Q: The target is a RelE family toxin, part of a toxin-antitoxin system from the Parcubacteria group.

Target sequence: MFMGYQYKTFFFGNVKEFINSLSLKDQEKVIGAATTLGNGEFRSVSVKQLKGELKELRVKRYRLIFFIHTNTICFIRIFIKKSQKTPKNEIELAEKIYKLYTNK

Starting minibinder sequence: HLSKKIKKLVKKALKFLKEAQKKAEKKPGTPEIILVRKFAKKAIKIVEKAEEVSEEKFEKRLEKLLAKARKHKGLEEIIEIMSVIIEYLAN

This is the structural model for those sequences.
Amino acid sequence: MFMGYQYKTFFFGNVKEFINSLSLKDQEKVIGAATTLGNGEFRSVSVKQLKGELKELRVKRYRLIFFIHTNTICFIRIFIKKSQKTPKNEIELAEKIYKLYTNK
Amino acid sequence: HLSKKIKKLVKKALKFLKEAQKKAEKKPGTPEIILVRKFAKKAIKIVEKAEEVSEEKFEKRLEKLLAKARKHKGLEEIIEIMSVIIEYLAN
Repeated sequence: MFMGYQYKTFFFGNVKEFINSLSLKDQEKVIGAATTLGNGEFRSVSVKQLKGELKELRVKRYRLIFFIHTNTICFIRIFIKKSQKTPKNEIELAEKIYKLYTNK
Repeated sequence: HLSKKIKKLVKKALKFLKEAQKKAEKKPGTPEIILVRKFAKKAIKIVEKAEEVSEEKFEKRLEKLLAKARKHKGLEEIIEIMSVIIEYLAN
């Protein structure tokens, strides 16, 4: 039984290209986790709050920065984990993308 | 003619591109930094003239520059700014 709020999911072009470069197995895991978020099942996946409206979806060695705008989950950055902390430059870039996309 | 929402986006994107250009101009001119300056300048020119061309031509110019920028490392900020505009135009 599906019980969560349903969100549209949207992958920015650079995120799409990164995912397409992965093995089919990793593609399925990343897309599967994103789909779970789209079904509103946030507790079924690993999500970390970053800064303000920015969140991080954690899937294997991959990290996806996203925000929710209206009814859409927007995945704006993807990178491979190199440390437990999200790189400062990724957060700064994600903040600019968020401000541009949401007109804030 | 651009919609009111896209005009606001373009104005803010132009501000961010000029800030990126300014930052790159203050750094030593390594090959990577020279590319940032080059692509920032080109992106600024396209975005500044957004209202002088059709929305279709504006998008095409951005896509062309974006494809070139993606062949290099170090252009992530400029790439993402252009990408946001393209995503808006597609929706």

All structures, and all verdicts on whether binding rises, falls or holds, are computed rather than measured.

What happens in the first trial, with the binder mutations F16Y and I79S?

A: F16, in helix 1, rests against the target's K96 and L100, while I79, in helix 4, only grazes its N14. Predicted binding is stronger, so this variant becomes the template, the design that new mutations build on. Y16 keeps the same partners, and S79 has no steady target contact. Added polarity may suit these sites, but neither mutation can be credited alone.

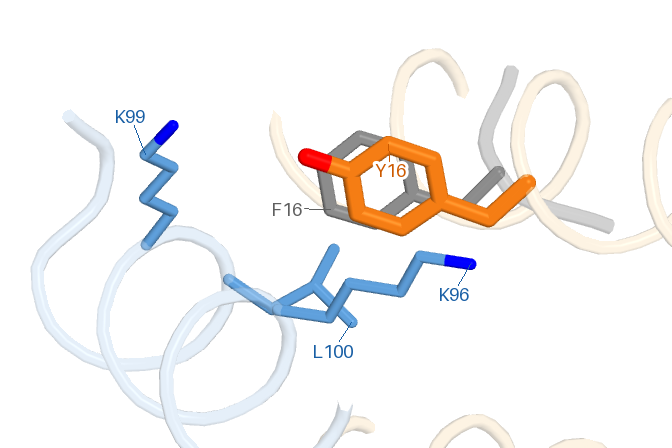
F16Y near target K96, K99 and L100, with the old side chain gray, the new one orange and target residues blue. Only one of the repeated predictions is pictured each time, with dashes for its possible hydrogen bonds; the description keeps to bonds found in a majority of the models.

Q: What about L9W with K12I, both in helix 1?

A: L9 and K12 both lie against target L100, and K12 hydrogen-bonds to the backbone of target K104. The pair is far inferior by the score and is dropped. The binder cannot be placed reliably, so the cause is uncertain, though tryptophan may be too bulky beside L100.

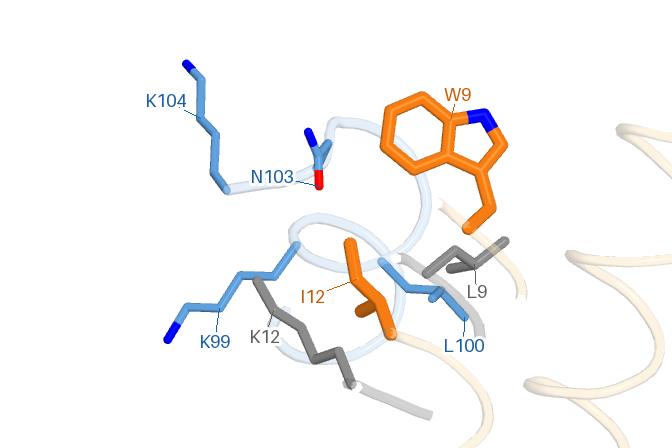
L9W and K12I beside target K99, L100, N103 and K104.

Q: How does E87P fare in helix 4?

A: E87 touches target F10 and hydrogen-bonds to the backbone of target G13. Predicted binding is far weaker, and the template keeps glutamate. No dependable complex emerges. Proline cannot make that side-chain bond and probably distorts the helix too.

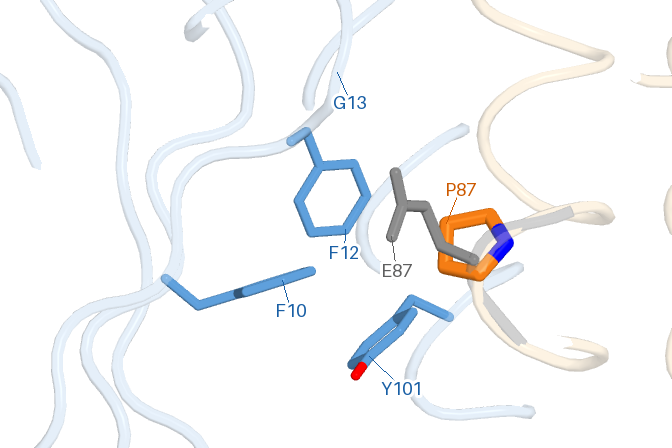
E87P overlaid on the template's pose, near target F10, G13 and Y101.

Q: And K12R by itself?

A: This replaces the lysine that meets target L100 and K104. Predicted binding is essentially unchanged, so K12 stays. Arginine hydrogen-bonds to the target backbone at K99, N103 and K104 and leans on N103 and K104, perhaps an even trade for the contact with L100.

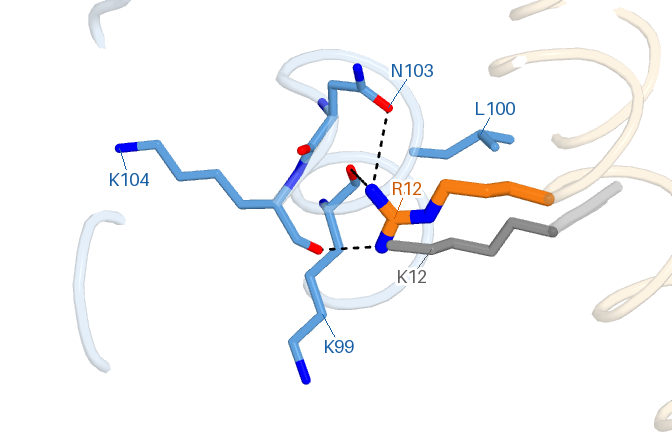
K12R alongside target K99, L100, N103 and K104.

Q: What does reversing a charge with E80R do?

A: E80, in helix 4, forms a salt bridge with the target's R77, hydrogen-bonds to its N14 and lies against its L93 and I97. By the score the variant is far inferior, and it is discarded. Its placement is unreliable, but a long, positive side chain plausibly crowds this spot and repels R77.

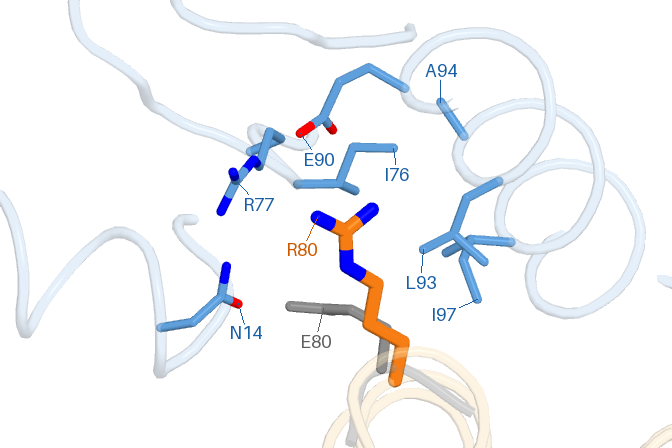
E80R among target N14, R77, L93 and I97.

Q: Suppose K12M is combined with V84A?

A: K12 still meets target L100 and K104, and V84, in helix 4, sits against target I97, L100 and Y101. Predicted binding is far stronger, and both mutations enter the template. M12 lies along target K99, L100 and N103, while A84 retains I97 and L100. The binder's K5, K8 and Y88 gain hydrogen bonds to N103, though its E77 leaves target L93. A flexible nonpolar chain at 12 and a smaller one at 84 may let the helices seat better, but their shares cannot be separated.

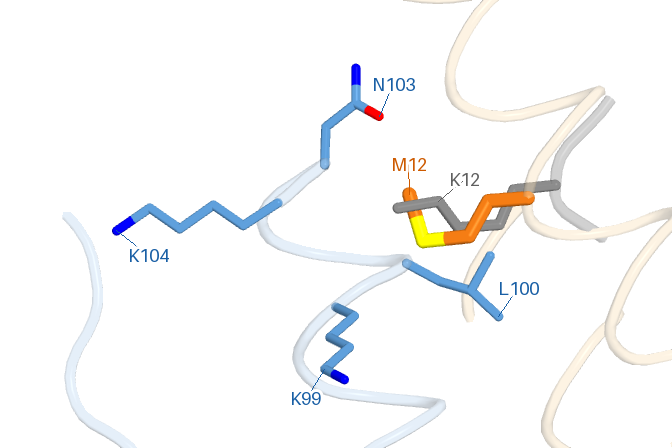
K12M with target K99, L100, N103 and K104.

Q: What comes of Y88F, which removes a hydroxyl in helix 4?

A: Y88 rests on target Y101 and N103 and hydrogen-bonds to the latter. The mutation makes predicted binding far weaker, so tyrosine remains. There is no trustworthy pose to inspect, but since only the hydroxyl differs, its bond to N103 is probably important.

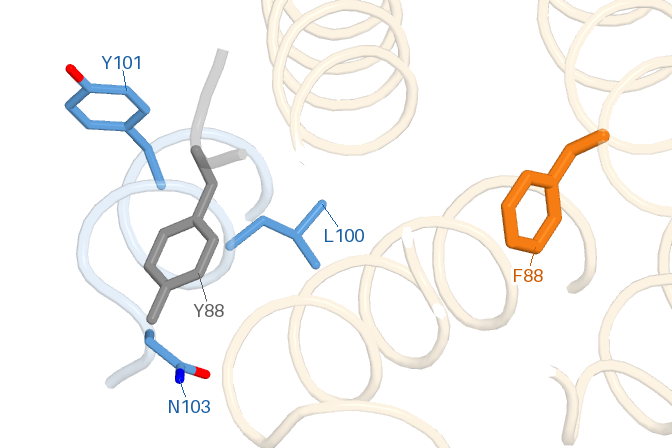
Y88F superimposed on the template's pose, beside target L100, Y101 and N103.

Q: K5R and E87D both preserve charge. How does that trial go?

A: K5, in helix 1, hydrogen-bonds through its backbone to target N103, and E87 now lies against target F10, F12 and Y101. The result is far inferior by the score, and neither is kept. R5 only brushes N103, while D87 keeps F10 and F12 and bonds to the backbone of target G13 but loses Y101. The binder's K8 also loses its bond to N103, and its Y88 no longer rests on that residue. Aspartate may be too short, or arginine may unsettle the area around N103.

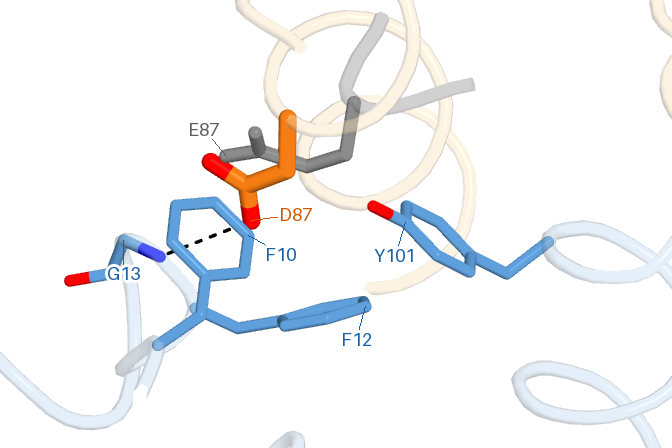
E87D next to target F10, F12, G13 and Y101.

Q: What if E80G removes that side chain altogether?

A: E80 still engages target N14, R77, L93 and I97. Predicted binding is stronger with glycine, which joins the template. G80 scarcely reaches L93 and I97, so the contacts do not explain the gain. Possibly a large charged group costs more to bury here than it returns, which would also fit E80R.

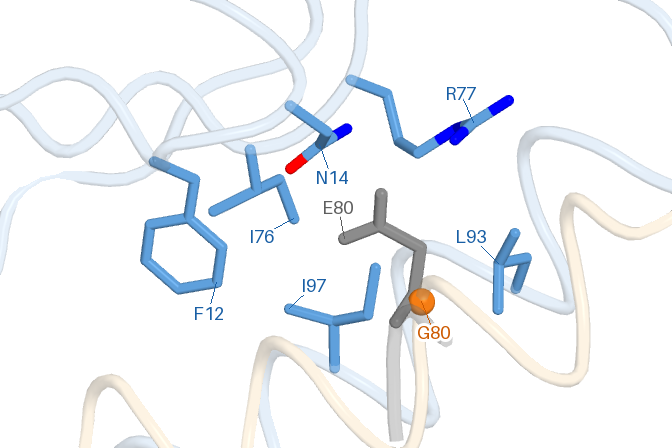
E80G facing target N14, R77, L93 and I97.

Q: And N91H, in the loop at the binder's end?

A: N91 makes only glancing contact with target F10 and Y101. The variant is about level by the score, and asparagine stays. Histidine settles against F10, but a probably mobile chain end may gain little from that.

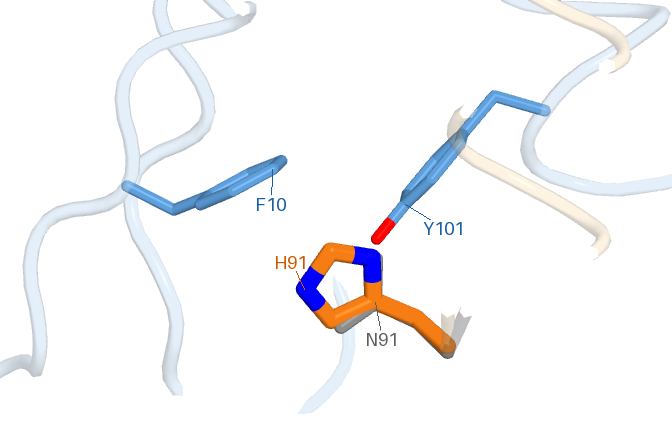
N91H near target F10 and Y101.

Q: What is the effect of Y16R?

A: The Y16 ring lies on target K96 and L100. Far weaker binding is predicted, so the template is unchanged. No reliable arrangement is found. Arginine likely sacrifices the packing that phenylalanine and tyrosine both offer, while bringing positive charge close to K96.

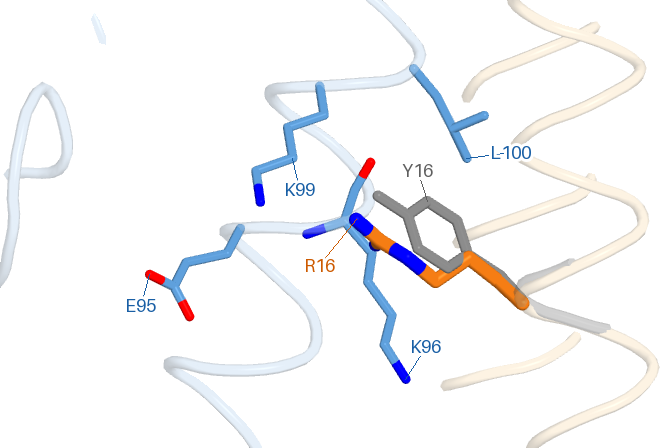
Y16R laid onto the template's pose, near target K96, K99 and L100.

Q: How about S83D in helix 4?

A: S83 just skims target F12 and N14. Aspartate is superior by the score and is carried forward. It nestles against target G13 and N14 and hydrogen-bonds to their backbone. These residues begin a helix, where free backbone NH groups welcome a carboxylate, which likely explains the gain. The binder's R70 and S79 also gain bonds to N14, and its E19 pairs with target K96, although R70 gives up its salt bridge to target E17.

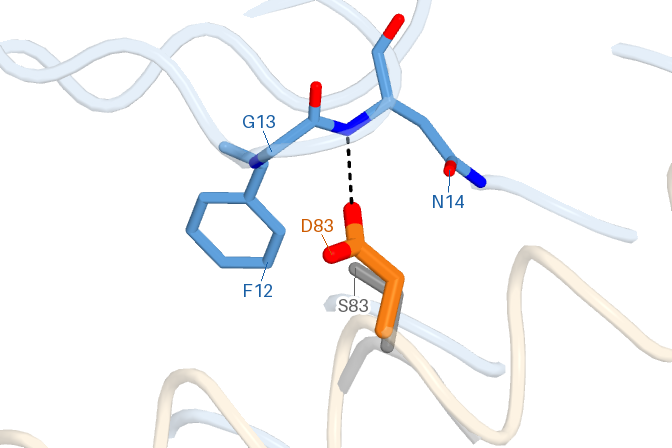
S83D beside target F12, G13 and N14.

Q: What follows from D83Q together with E87I?

A: D83 holds the target backbone at G13 and N14, while E87 bonds to G13 and touches target F10, F12 and Y101. Predicted binding is far weaker, and both acids stay. Q83 meets F12 and still bonds to G13 but loses N14, as do the binder's R70 and S79. I87 keeps the aromatic contacts without the G13 bond. The thinner hydrogen-bond network is the likely cause, though either mutation could dominate.

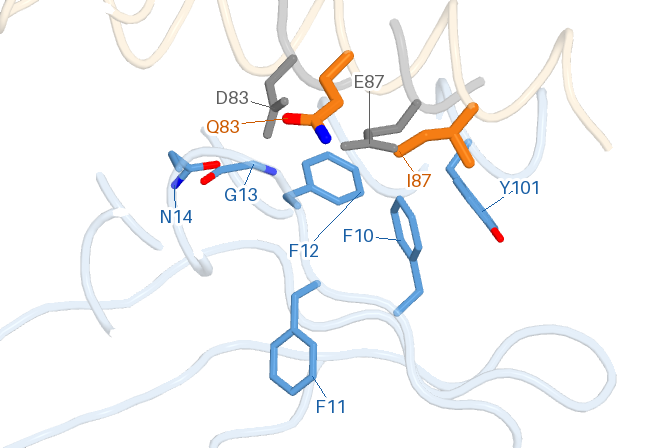
D83Q and E87I with target F10, F12, G13, N14 and Y101.

Q: And the trial pairing R70A with E77K?

A: R70, in helix 3, hydrogen-bonds to target N14 and touches target E17. E77, in helix 4, forms a salt bridge with target K96. This variant is far inferior by the score and is set aside. A70 has no lasting contact, K77 only grazes target L93, and the binder's S79 loses its bonds to N14. Lost support around N14, repulsion from K96, or both may be responsible.

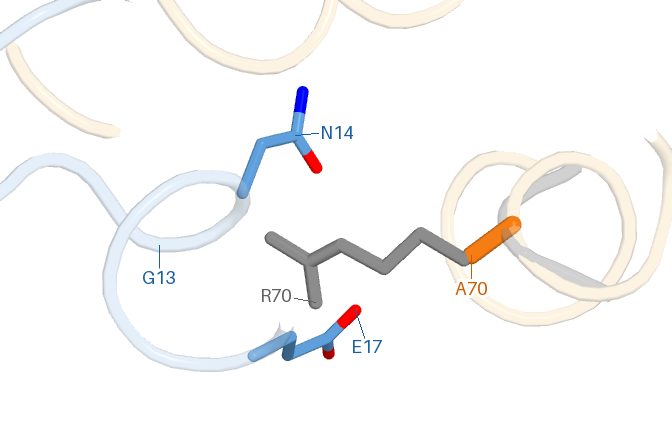
R70A near target G13, N14 and E17.

Q: What does E77D do alone?

A: It shortens the acid that pairs with target K96. Predicted binding holds about steady, and the template retains E77. D77 loses the salt bridge and hardly reaches target L93, while the binder's E76 and D83 pick up target R77 and F12, respectively. The bridge seems dispensable, or the new contacts offset its loss.

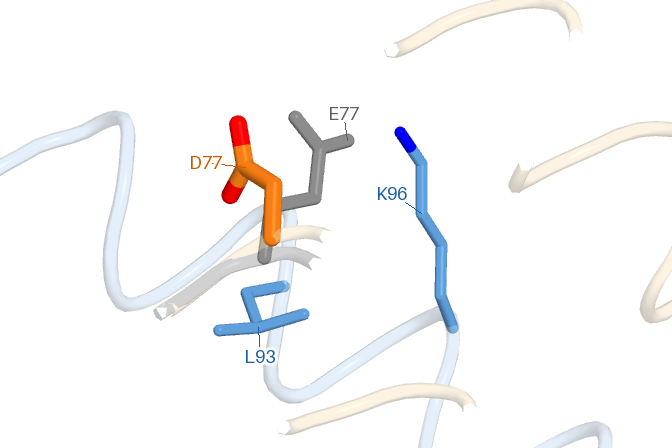
E77D beside target L93 and K96.

Q: How does L9F compare with the template?

A: L9 sits against target L100. Phenylalanine gives weaker predicted binding and is not adopted. F9 still touches L100, but the binder's I81 loses that contact and its M12 leaves target N103. The ring may wedge its neighbors away, in keeping with the trial containing L9W.

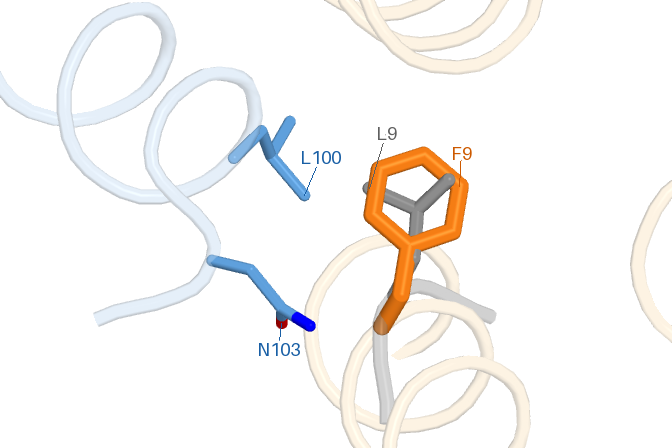
L9F next to target L100 and N103.

Q: What about K5A?

A: K5 bonds to target N103 through its own backbone. The score shows no real difference, so lysine stays. A5 makes the same bond, which presumably explains why the long side chain is not missed.

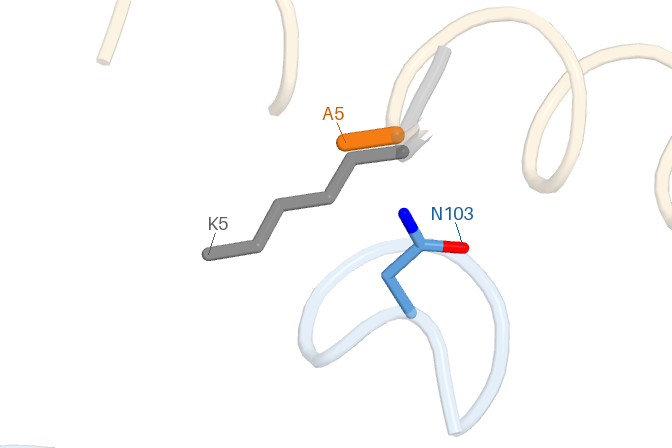
K5A with target N103.

Q: Which design is best overall?

A: It is the template carrying K12M, F16Y, I79S, E80G, S83D and V84A. Its predicted binding is far stronger than the starting design's, and its interface is modelled with confidence.

Its sequence: HLSKKIKKLVKMALKYLKEAQKKAEKKPGTPEIILVRKFAKKAIKIVEKAEEVSEEKFEKRLEKLLAKARKHKGLEEISGIMDAIIEYLAN

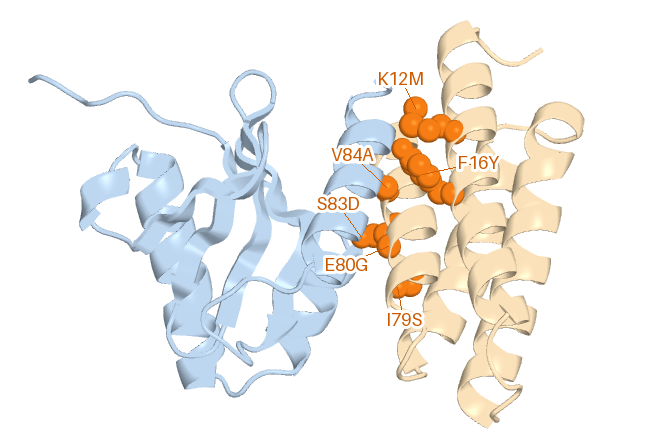
The whole final complex, with the target pale blue, the binder pale orange and side chains that differ from the start as orange spheres.

Q: So what does this target want from a binder?

A: The predictions favor a snug nonpolar cover over target I97 and L100, supplied by the binder's L9, M12, Y16, I81 and a small A84, with glycine preferred to either charged residue tried at 80. They also favor polar anchors on either side. At one, binder Y88 offers its hydroxyl to target N103, helped by K8 and the backbone at 5. At the other, binder D83 and E87 present acids to the target backbone around G13, with E87 also reaching target F10, F12 and Y101, and binder R70 and S79 bonding to target N14.

K5A, E77D and N91H make little predicted difference. The changes to avoid are bulky rings at 9, arginine at 16 or 80, proline at 87 and loss of the hydroxyl at 88. K5R with E87D, D83Q with E87I, and R70A with E77K are also disfavored, though that evidence applies only to the pairs.